The site on this MarR family transcriptional regulator poses a mixed chemical problem. Small hydrophobic patches lie among charged side chains and exposed backbone, so a binder has to cover the nonpolar surface without burying polar groups that lack a partner.

Target sequence: MDDESTHEPTLEDFALAISLLVRRIRADAPPELREFSWTQKAVLTRLEKEGAMTSADLARAERIKPQSMSSAIASLVTMGLIERHAHPTDGRQMLIKLSAKGTKLRRTTREAKHAWLAQAITRLNKQEQALLFKAGALIARMVEDERD

Starting nanobody (VHH): QVQLVESGGGSVQAGGSLRLSCAASGNVSSLFMMGWFRQGPGKEREGVASINTKTGSTYYTDSVKGRFTISQDNAKNTIYLQMNSLKPEDTAMYFCAGWEDSYDSDDDSGFKKYWGRGTQVTVSS

The predicted pose of the binder on its target:
């Protein structure tokens, strides 16, 4: 019996494939992204996704201690990637938002990450593309259900 | 590019209730926060309540905490201000405000702000 001819995808094969895909996409990320701490990346990603937030809301959303969040915010402000603005209705708080420079960085990073994936997908036939996108939708649903 | 239209103002006796509405139209998906300001006779405009429409976080000025409730209906792009236990000092023109997370370099605040025309609330003794 030929072991290679009877190998079916296992859960381990699937998990490895996902890990390899993520690593490949990240390999094309701009070098600037590699210089940021995990907390700094989380702040930039959250602000890009949800818009301006207070420091307290950011710390809560990322489950990060306030001191660590404050340090990451200060560093990103020094880099010119985010801005602090007075809260319009709560004078004791500041709103944190992406700057124009920060927004451009996030856009170019997203474009660079997706360039390889977009090209790789074009090398698949129509049936394979349809299957891959359906799988992506299933993965997204599985992740959403866990958080509920 | 965003229009805000308030409704629900009027006259009421002290202790009564009113509910203000503010409907947003236009490029409403650009808004991340909406809220209410008021300006009483001979006074400066002050913030009353606001809500971050993305996170749900709310703010109330101290004088209205426990009496006013801000809420939203994202399907209708509308916020509400439920005003209970009204006092004569709540008498003011109430303005809806909206904030856009904008990268427009013309705005020193870092946000583009929109105002409604206001709705009058009068609370009699």
């Amino acid at each position: 019996m030929d072991d290679e001819s009877t190998h079916e995808p296992t859960l381990e094969d699937f998990a490895l494939a996902i890990s390899l895909l993520v690593r490949r996409i990240r390999a094309d990320a701009p070098p600037e992204l590699r210089e940021f701490s995990w907390t700094q990346k989380a702040v930039l990603t959250r602000l890009e996704k949800e818009g301006a937030m207070t420091s307290a809301d950011l710390a809560r959303a990322e489950r990060i201690k306030p001191q660590s969040m404050s340090s990451a915010i200060a560093s990103l402000v020094t880099m010119g990637l985010i801005e602090r603005h007075a809260h319009p209705t709560d004078g004791r708080q500041m709103l944190i938002k992406l700057s124009a420079k920060g927004t451009k960085l996030r856009r170019t990073t997203r474009e660079a990450k997706h360039a390889w994936l977009a090209q790789a997908i074009t090398r698949l036939n129509k049936q394979e593309q349809a299957l891959l996108f359906k799988a992506g939708a299933l993965i997204a649903r599985m992740v959403e259900d866990e958080r509920d | 590019q965003v229009q805000l239209v308030e409704s629900g103002g009027g006259s009421v006796q002290a202790g009564g209730s009113l509910r203000l509405s503010c409907a947003a139209s236009g490029n409403v998906s650009s808004l991340f926060m909406m809220g209410w300001f008021r300006q009483g006779p001979g006074k400066e405009r002050e913030g009353v309540a606001s809500i971050n429409t993305k996170t749900g976080s709310t703010y109330y000025t101290d004088s209205v905490k426990g009496r006013f409730t801000i809420s939203q209906d994202n399907a209708k792009n509308t916020i509400y201000l439920q005003m209970n236990s009204l006092k004569p000092e709540d008498t003011a023109m109430y303005f809806c405000a909206g904030w856009e997370d904008s990268y427009d370099s013309d705005d020193d605040s870092g946000f583009k702000k929109y105002w409604g025309r206001g709705t009058q609330v009068t609370v009699s003794s």

Numbering runs sequentially along each chain and follows no antibody scheme. All structures and binding changes below are computed predictions, not experimental observations. Each variant is built on and compared with the working design, meaning the best so far.

## Variant 1

With Y59T, D101Y, S102W and G110Y, predicted binding suffers. In the starting CDR3, Asp101 forms a salt bridge with target Lys97, while Ser102 and Gly110 make backbone hydrogen bonds to it. The variant has no reliable pose, but three aromatic rings may crowd that lysine while removing its charge partner.

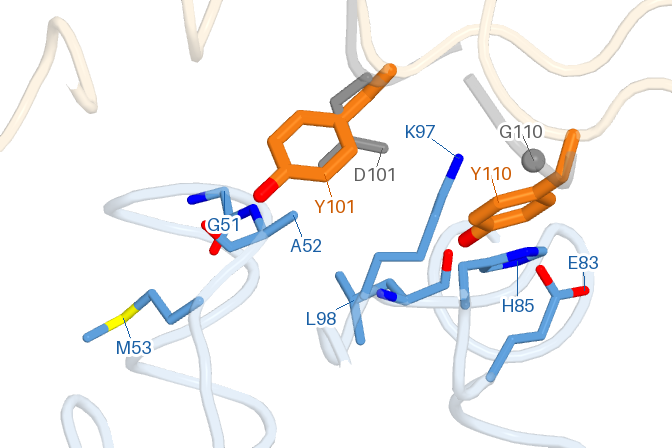
D101Y and G110Y overlaid on the earlier pose near target Ala52, His85 and Lys97, with old side chains gray, new ones orange and target residues blue. Each close-up shows one of several predicted models, with close polar atoms joined by dashes; the description keeps to bonds found in a majority of the models.

## Variant 2

Binding after F32H, S57V, Y103V and F111L is predicted to fall. The binder's Phe32 and Phe111 share target Ala52 and Leu95, Ser57 hydrogen-bonds to target Asp57, and Tyr103 rests against target Leu98, Ser99 and Thr103. The new contacts are uncertain, though losing aromatic surface or the serine hydroxyl could matter.

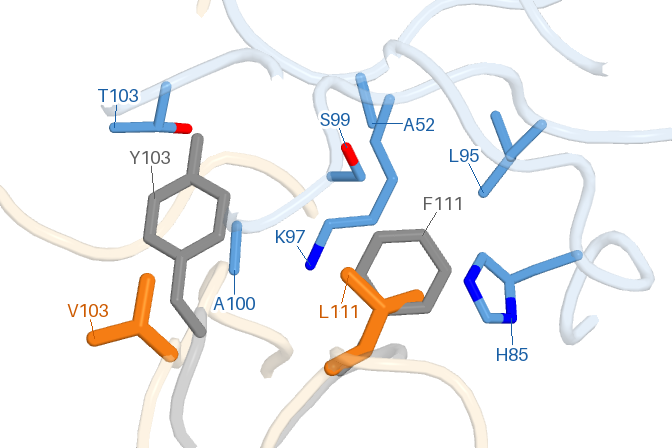
Y103V and F111L overlaid on the earlier pose near target Leu95, Lys97 and Thr103.

## Variant 3

The M33L, T53I, D101P and G110E variant loses predicted affinity. The binder's Met33 covers target His87, Pro88 and Leu95, whereas its Thr53 has no steady partner. No convincing complex emerges, but proline cannot keep Asp101's salt bridge to target Lys97.

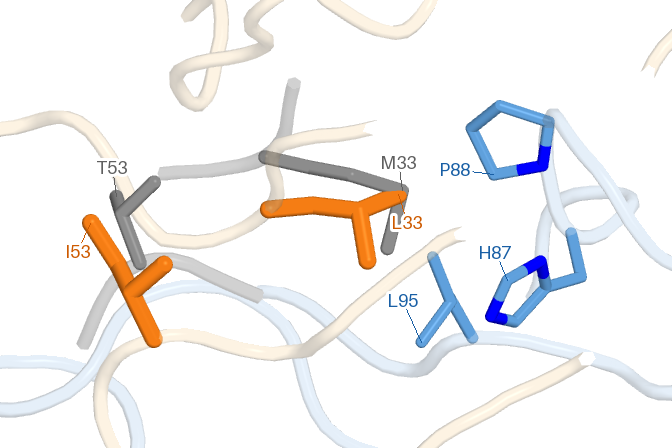
M33L and T53I with target His87, Pro88 and Leu95.

## Variant 4

Here S50D lowers computed binding. Ser50 in CDR2 sits against target Thr89 and hydrogen-bonds to it. Aspartate's placement is unresolved; plausibly this close contact cannot accommodate a larger, charged group.

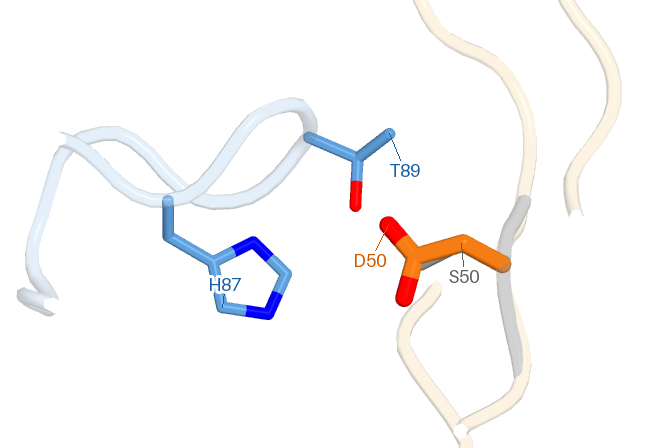
S50D overlaid on the earlier pose beside target His87 and Thr89.

## Variant 5

The predicted consequence of N52L and G110D is weaker binding. Asn52 in CDR2 hydrogen-bonds to the backbone of target Ala52, which a leucine side chain cannot do. Without a dependable structure, that loss cannot be separated from any disturbance where the binder's Gly110 meets target Lys97.

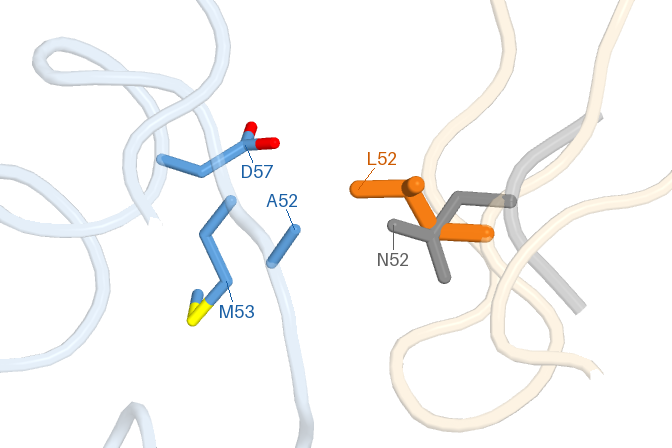
N52L near target Ala52, Met53 and Asp57.

## Variant 6

With F32W and T55V, modelled binding suffers. Phe32 in CDR1 lies against target Ala52 and Leu95, while Thr55 in CDR2 only grazes target Glu50, Met53 and Asp57. Tryptophan may be too bulky, but the pose is uncertain and neither replacement is isolated.

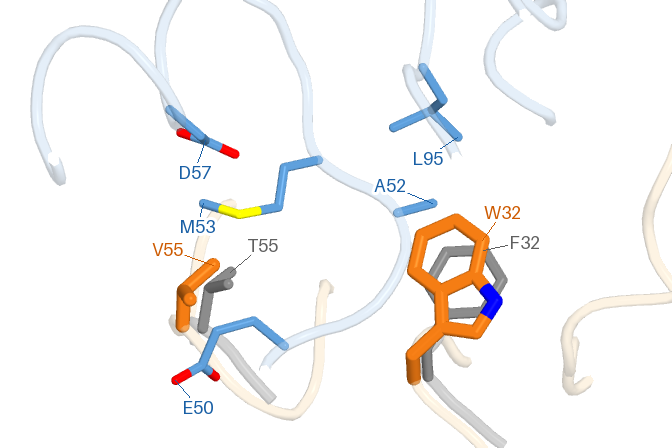
F32W and T55V near target Glu50, Ala52, Met53 and Leu95.

## Variant 7

Binding after N52W and F111T is expected to drop. The binder gives up the amide that bonds to target Ala52 and the ring that spans target Ala52, His85, Leu95 and Lys97. Threonine probably underfills that patch, although the new geometry is unclear.

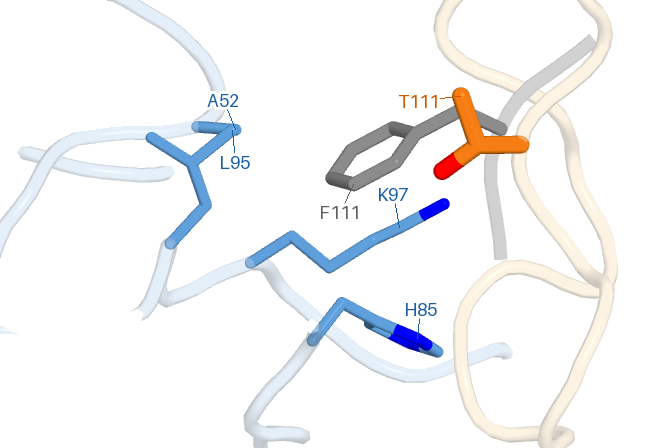
F111T overlaid on the earlier pose among target Ala52, His85, Leu95 and Lys97.

## Variant 8

The M33N and Y59F variant loses computed affinity. The binder's Met33 provides nonpolar contact around target Pro88, while its Tyr59 only brushes target Thr89. No trustworthy pose results, but short, polar asparagine seems a poor substitute for methionine here.

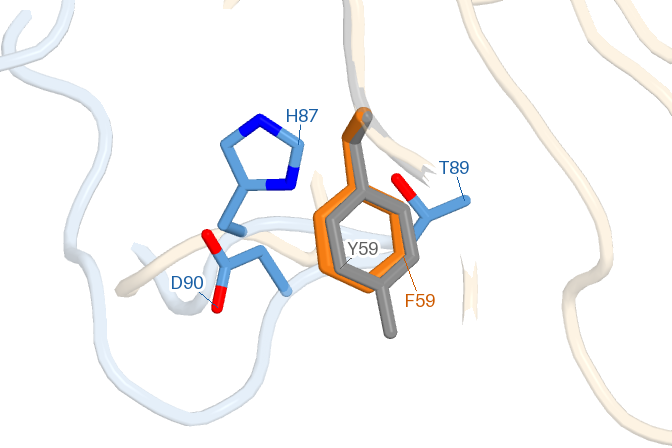
Y59F overlaid on the earlier pose near target His87, Thr89 and Asp90.

## Variant 9

Here F32P, Y103K, D108K and F111Y lower predicted binding. Three of the binder's aromatic contacts change together, and its Asp108, at the fringe of target His85, reverses charge. With no settled pose, the cause remains open.

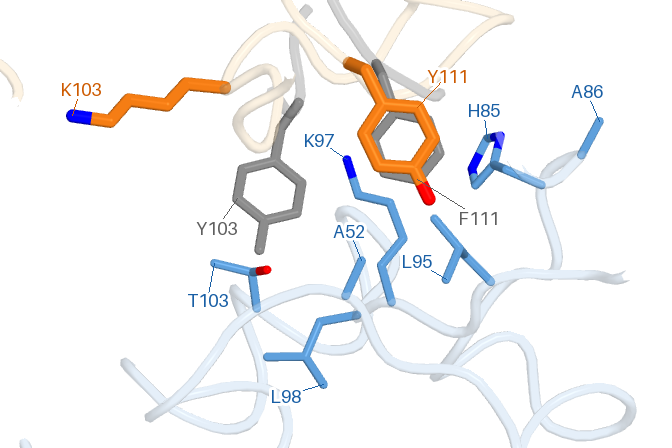
F111Y and Y103K near target His85, Leu95, Lys97 and Leu98.

## Variant 10

The modelled consequence of W99L and Y103M is weaker binding, so the starting nanobody remains the working design. Its Trp99 touches target Pro88, and its Tyr103 lies along target Leu98, Ser99 and Thr103. Aliphatic chains may cover these surfaces less well than rings, though their placement is unresolved.

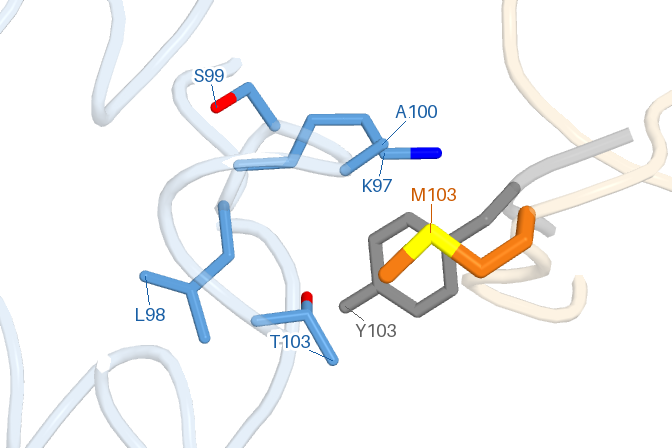
Y103M near target Leu98, Ser99 and Thr103.

## Variant 11

With T55I, predicted binding improves greatly. Where threonine in CDR2 hardly reaches target Glu50, Met53 and Asp57, isoleucine settles against all three. Its larger nonpolar surface probably suits both the methionine and the carbon portions of the acidic side chains. Although the binder's Tyr103 loses contact with target Ser99, T55I is carried forward.

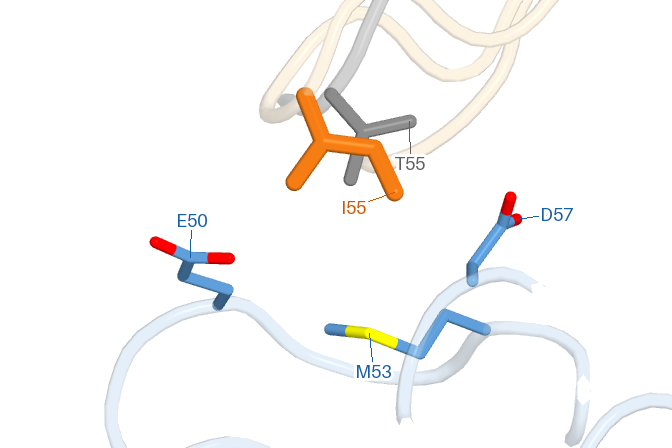
T55I beside target Glu50, Met53 and Asp57.

## Variant 12

Binding after S50N, I55T, Y59L and D101N is predicted to fall sharply. This set removes the binder's new isoleucine, alters its partner for target Thr89 and neutralizes its partner for target Lys97. It also replaces Tyr59, which now contacts target Thr54, His87 and Asp90 and hydrogen-bonds to target Asp57. No reliable pose shows which loss dominates.

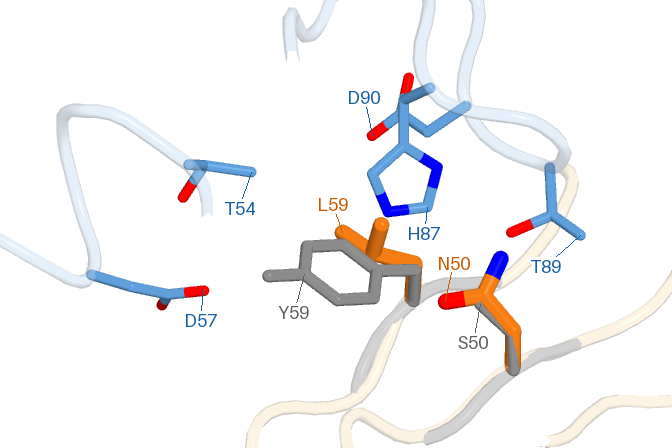
Y59L and S50N overlaid on the earlier pose near target Asp57, His87 and Thr89.

## Variant 13

The F111W variant loses predicted affinity. Tryptophan keeps phenylalanine's four packing partners and adds a hydrogen bond to the backbone of target Ala86. Elsewhere in CDR3, however, Asp101 and Ser102 lose hydrogen bonds to target Ala52 and Lys97, respectively, and Tyr103 leaves target Thr103. The larger ring seems to fit at this loop's expense, and Phe111 stays.

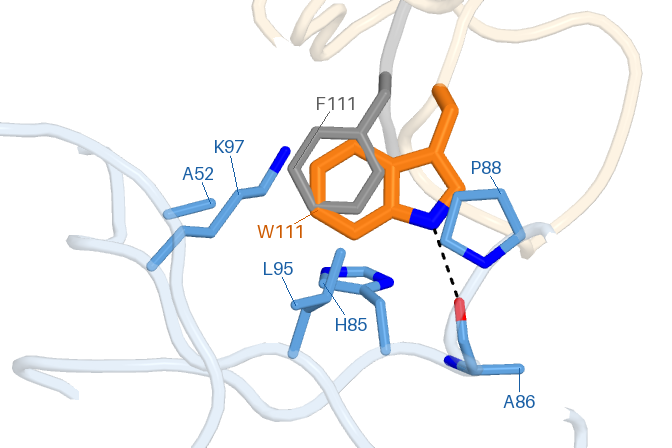
F111W among target Ala52, His85, Ala86, Leu95 and Lys97.

## Variant 14

Here S50M, S102T, S109H and F111Y lower computed binding substantially. The binder's three serines hydrogen-bond to target Thr89, Lys97 and His85, respectively, the latter two through backbone. The variant cannot be placed with confidence, but crowding at target Thr89 or around the binder's position 111 is plausible.

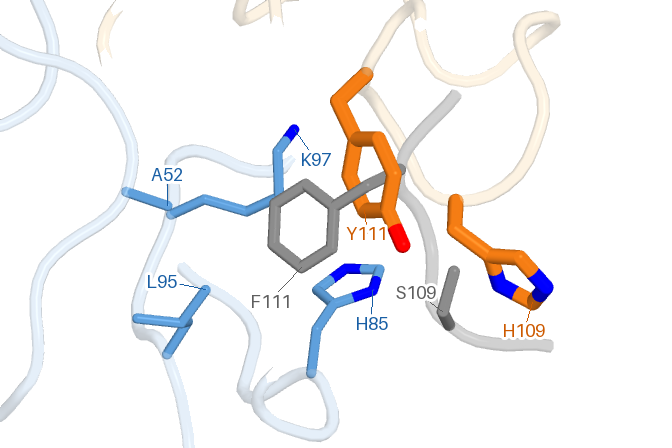
F111Y and S109H near target Ala52, His85, Leu95 and Lys97.

## Variant 15

The predicted consequence of W99F and G110P is stronger binding, and both join the working design. In CDR3, Phe99 preserves the contact with target Pro88, while Pro110 keeps the backbone bond to target Lys97 and adds packing against target His85. Proline may also stiffen the loop, though neither replacement is tested alone. The binder's Asp101 gains packing with target Ala52, but its Asn52 and Ser102 lose their hydrogen bonds, and its Ile55 leaves target Met53.

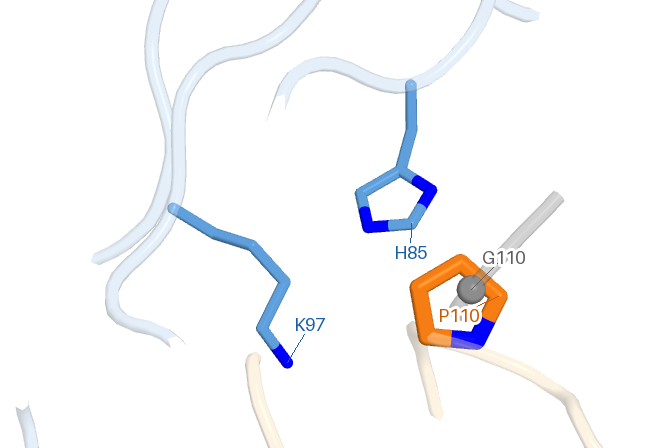
G110P beside target His85 and Lys97.

## Variant 16

With M33L, N52Q, S102V and F111W, modelled binding improves, and all four are kept. The binder's Gln52 hydrogen-bonds to the backbone of target Glu50 and Ala52, where the shorter asparagine makes little contact. Its Leu33 adds target His87, its Trp111 adds target Pro88, and its Val102, like serine, only skims target Lys97.

Elsewhere in the binder, Tyr103 gains a hydrogen bond to target Glu83, Ile55 regains target Glu50 and Met53, and Tyr59 loses a bond to target Thr54. Since F111W alone is unfavorable in variant 13, either the altered surroundings accommodate it or the other replacements outweigh it.

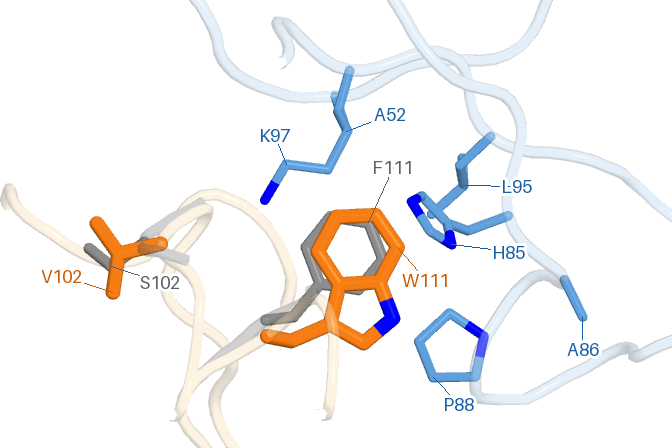
F111W and S102V near target His85, Pro88, Leu95 and Lys97.

## Variant 17

Binding after D101E is predicted to be about unchanged, so Asp101 stays. Glutamate retains packing against target Gly51, Ala52 and Lys97 and the bond to Ala52's backbone, but lacks the salt bridge. Other exchanges may balance out: the backbone bond to target Lys97 passes from the binder's Pro110 to Val102, and its Tyr103 trades target Glu83 for Leu98.

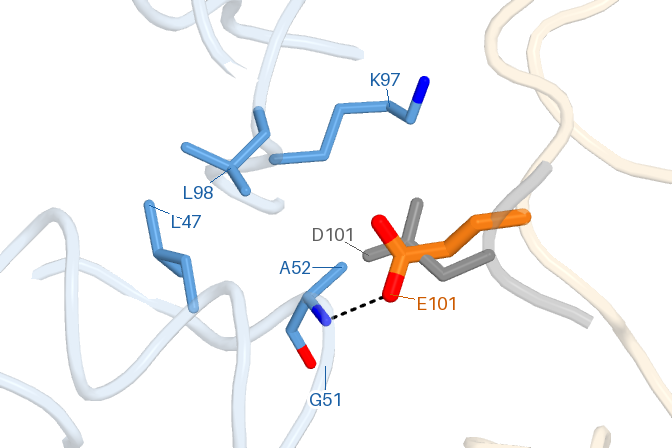
D101E near target Gly51, Ala52 and Lys97.

## Variant 18

The K54R, S57D, Y103L and W111F variant loses much of its predicted affinity. The binder's Lys54 touches target Glu50, and its Ser57 hydrogen-bonds to target Asp57 and Arg60. No dependable pose emerges, but the new aspartate could repel target Asp57, leucine cannot reproduce tyrosine's bond to target Glu83, and phenylalanine may fall short of target Pro88.

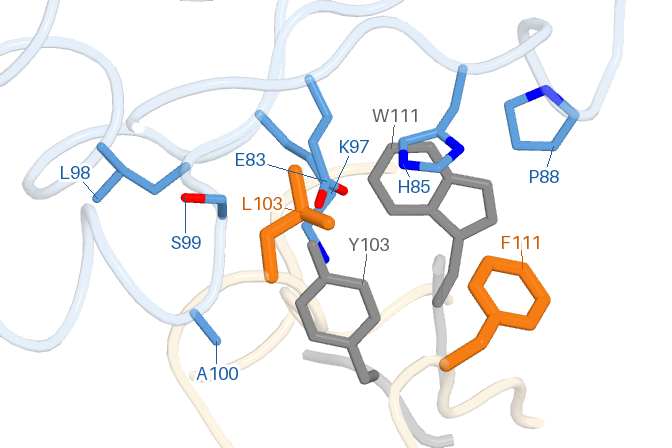
W111F and Y103L overlaid on the earlier pose near target Glu83, Pro88 and Lys97.

## What this target wants

The best design is variant 16, which carries M33L, N52Q, T55I, W99F, S102V, G110P and F111W. It is predicted to bind far better than the start, with moderate confidence in the modelled interface.

Final sequence: QVQLVESGGGSVQAGGSLRLSCAASGNVSSLFLMGWFRQGPGKEREGVASIQTKIGSTYYTDSVKGRFTISQDNAKNTIYLQMNSLKPEDTAMYFCAGFEDVYDSDDDSPWKKYWGRGTQVTVSS

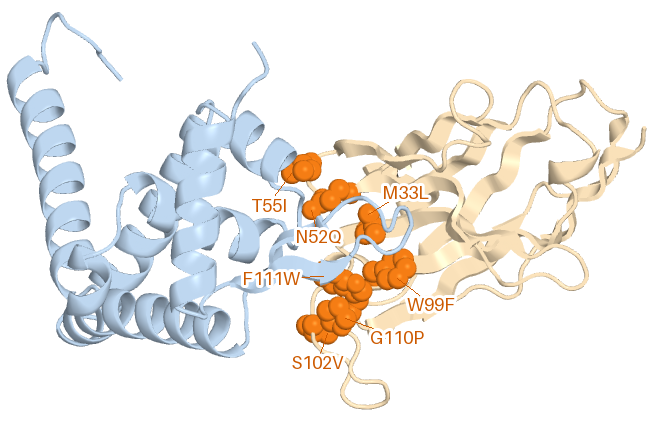
The final complex, with the target pale blue, the binder pale orange and side chains that differ from the start as orange spheres.

The predictions most clearly favor isoleucine at binder position 55, against target Glu50, Met53 and Asp57. Around it, CDR2 supplies neutral hydrogen-bonding groups: a small Ser50 for target Thr89, Gln52 for exposed target backbone, and Ser57 and Tyr59 for target Asp57.

They also favor nonpolar cover across target Ala52, His85, Pro88 and Leu95, provided by aromatic rings at binder positions 32, 99 and 111, leucine at 33 and proline at 110. Either acidic residue serves at 101, beside target Lys97, and tyrosine at 103 offers both packing and a hydrogen bond. Most of these preferences rest on grouped replacements, so they are less certain individually.

The predictions disfavor aspartate at binder position 50, along with combinations that strip aromatic contacts, crowd target Lys97 or put an acid opposite target Asp57. A larger ring at 111 should be judged by its effect on the whole of CDR3, since one added contact can cost several nearby.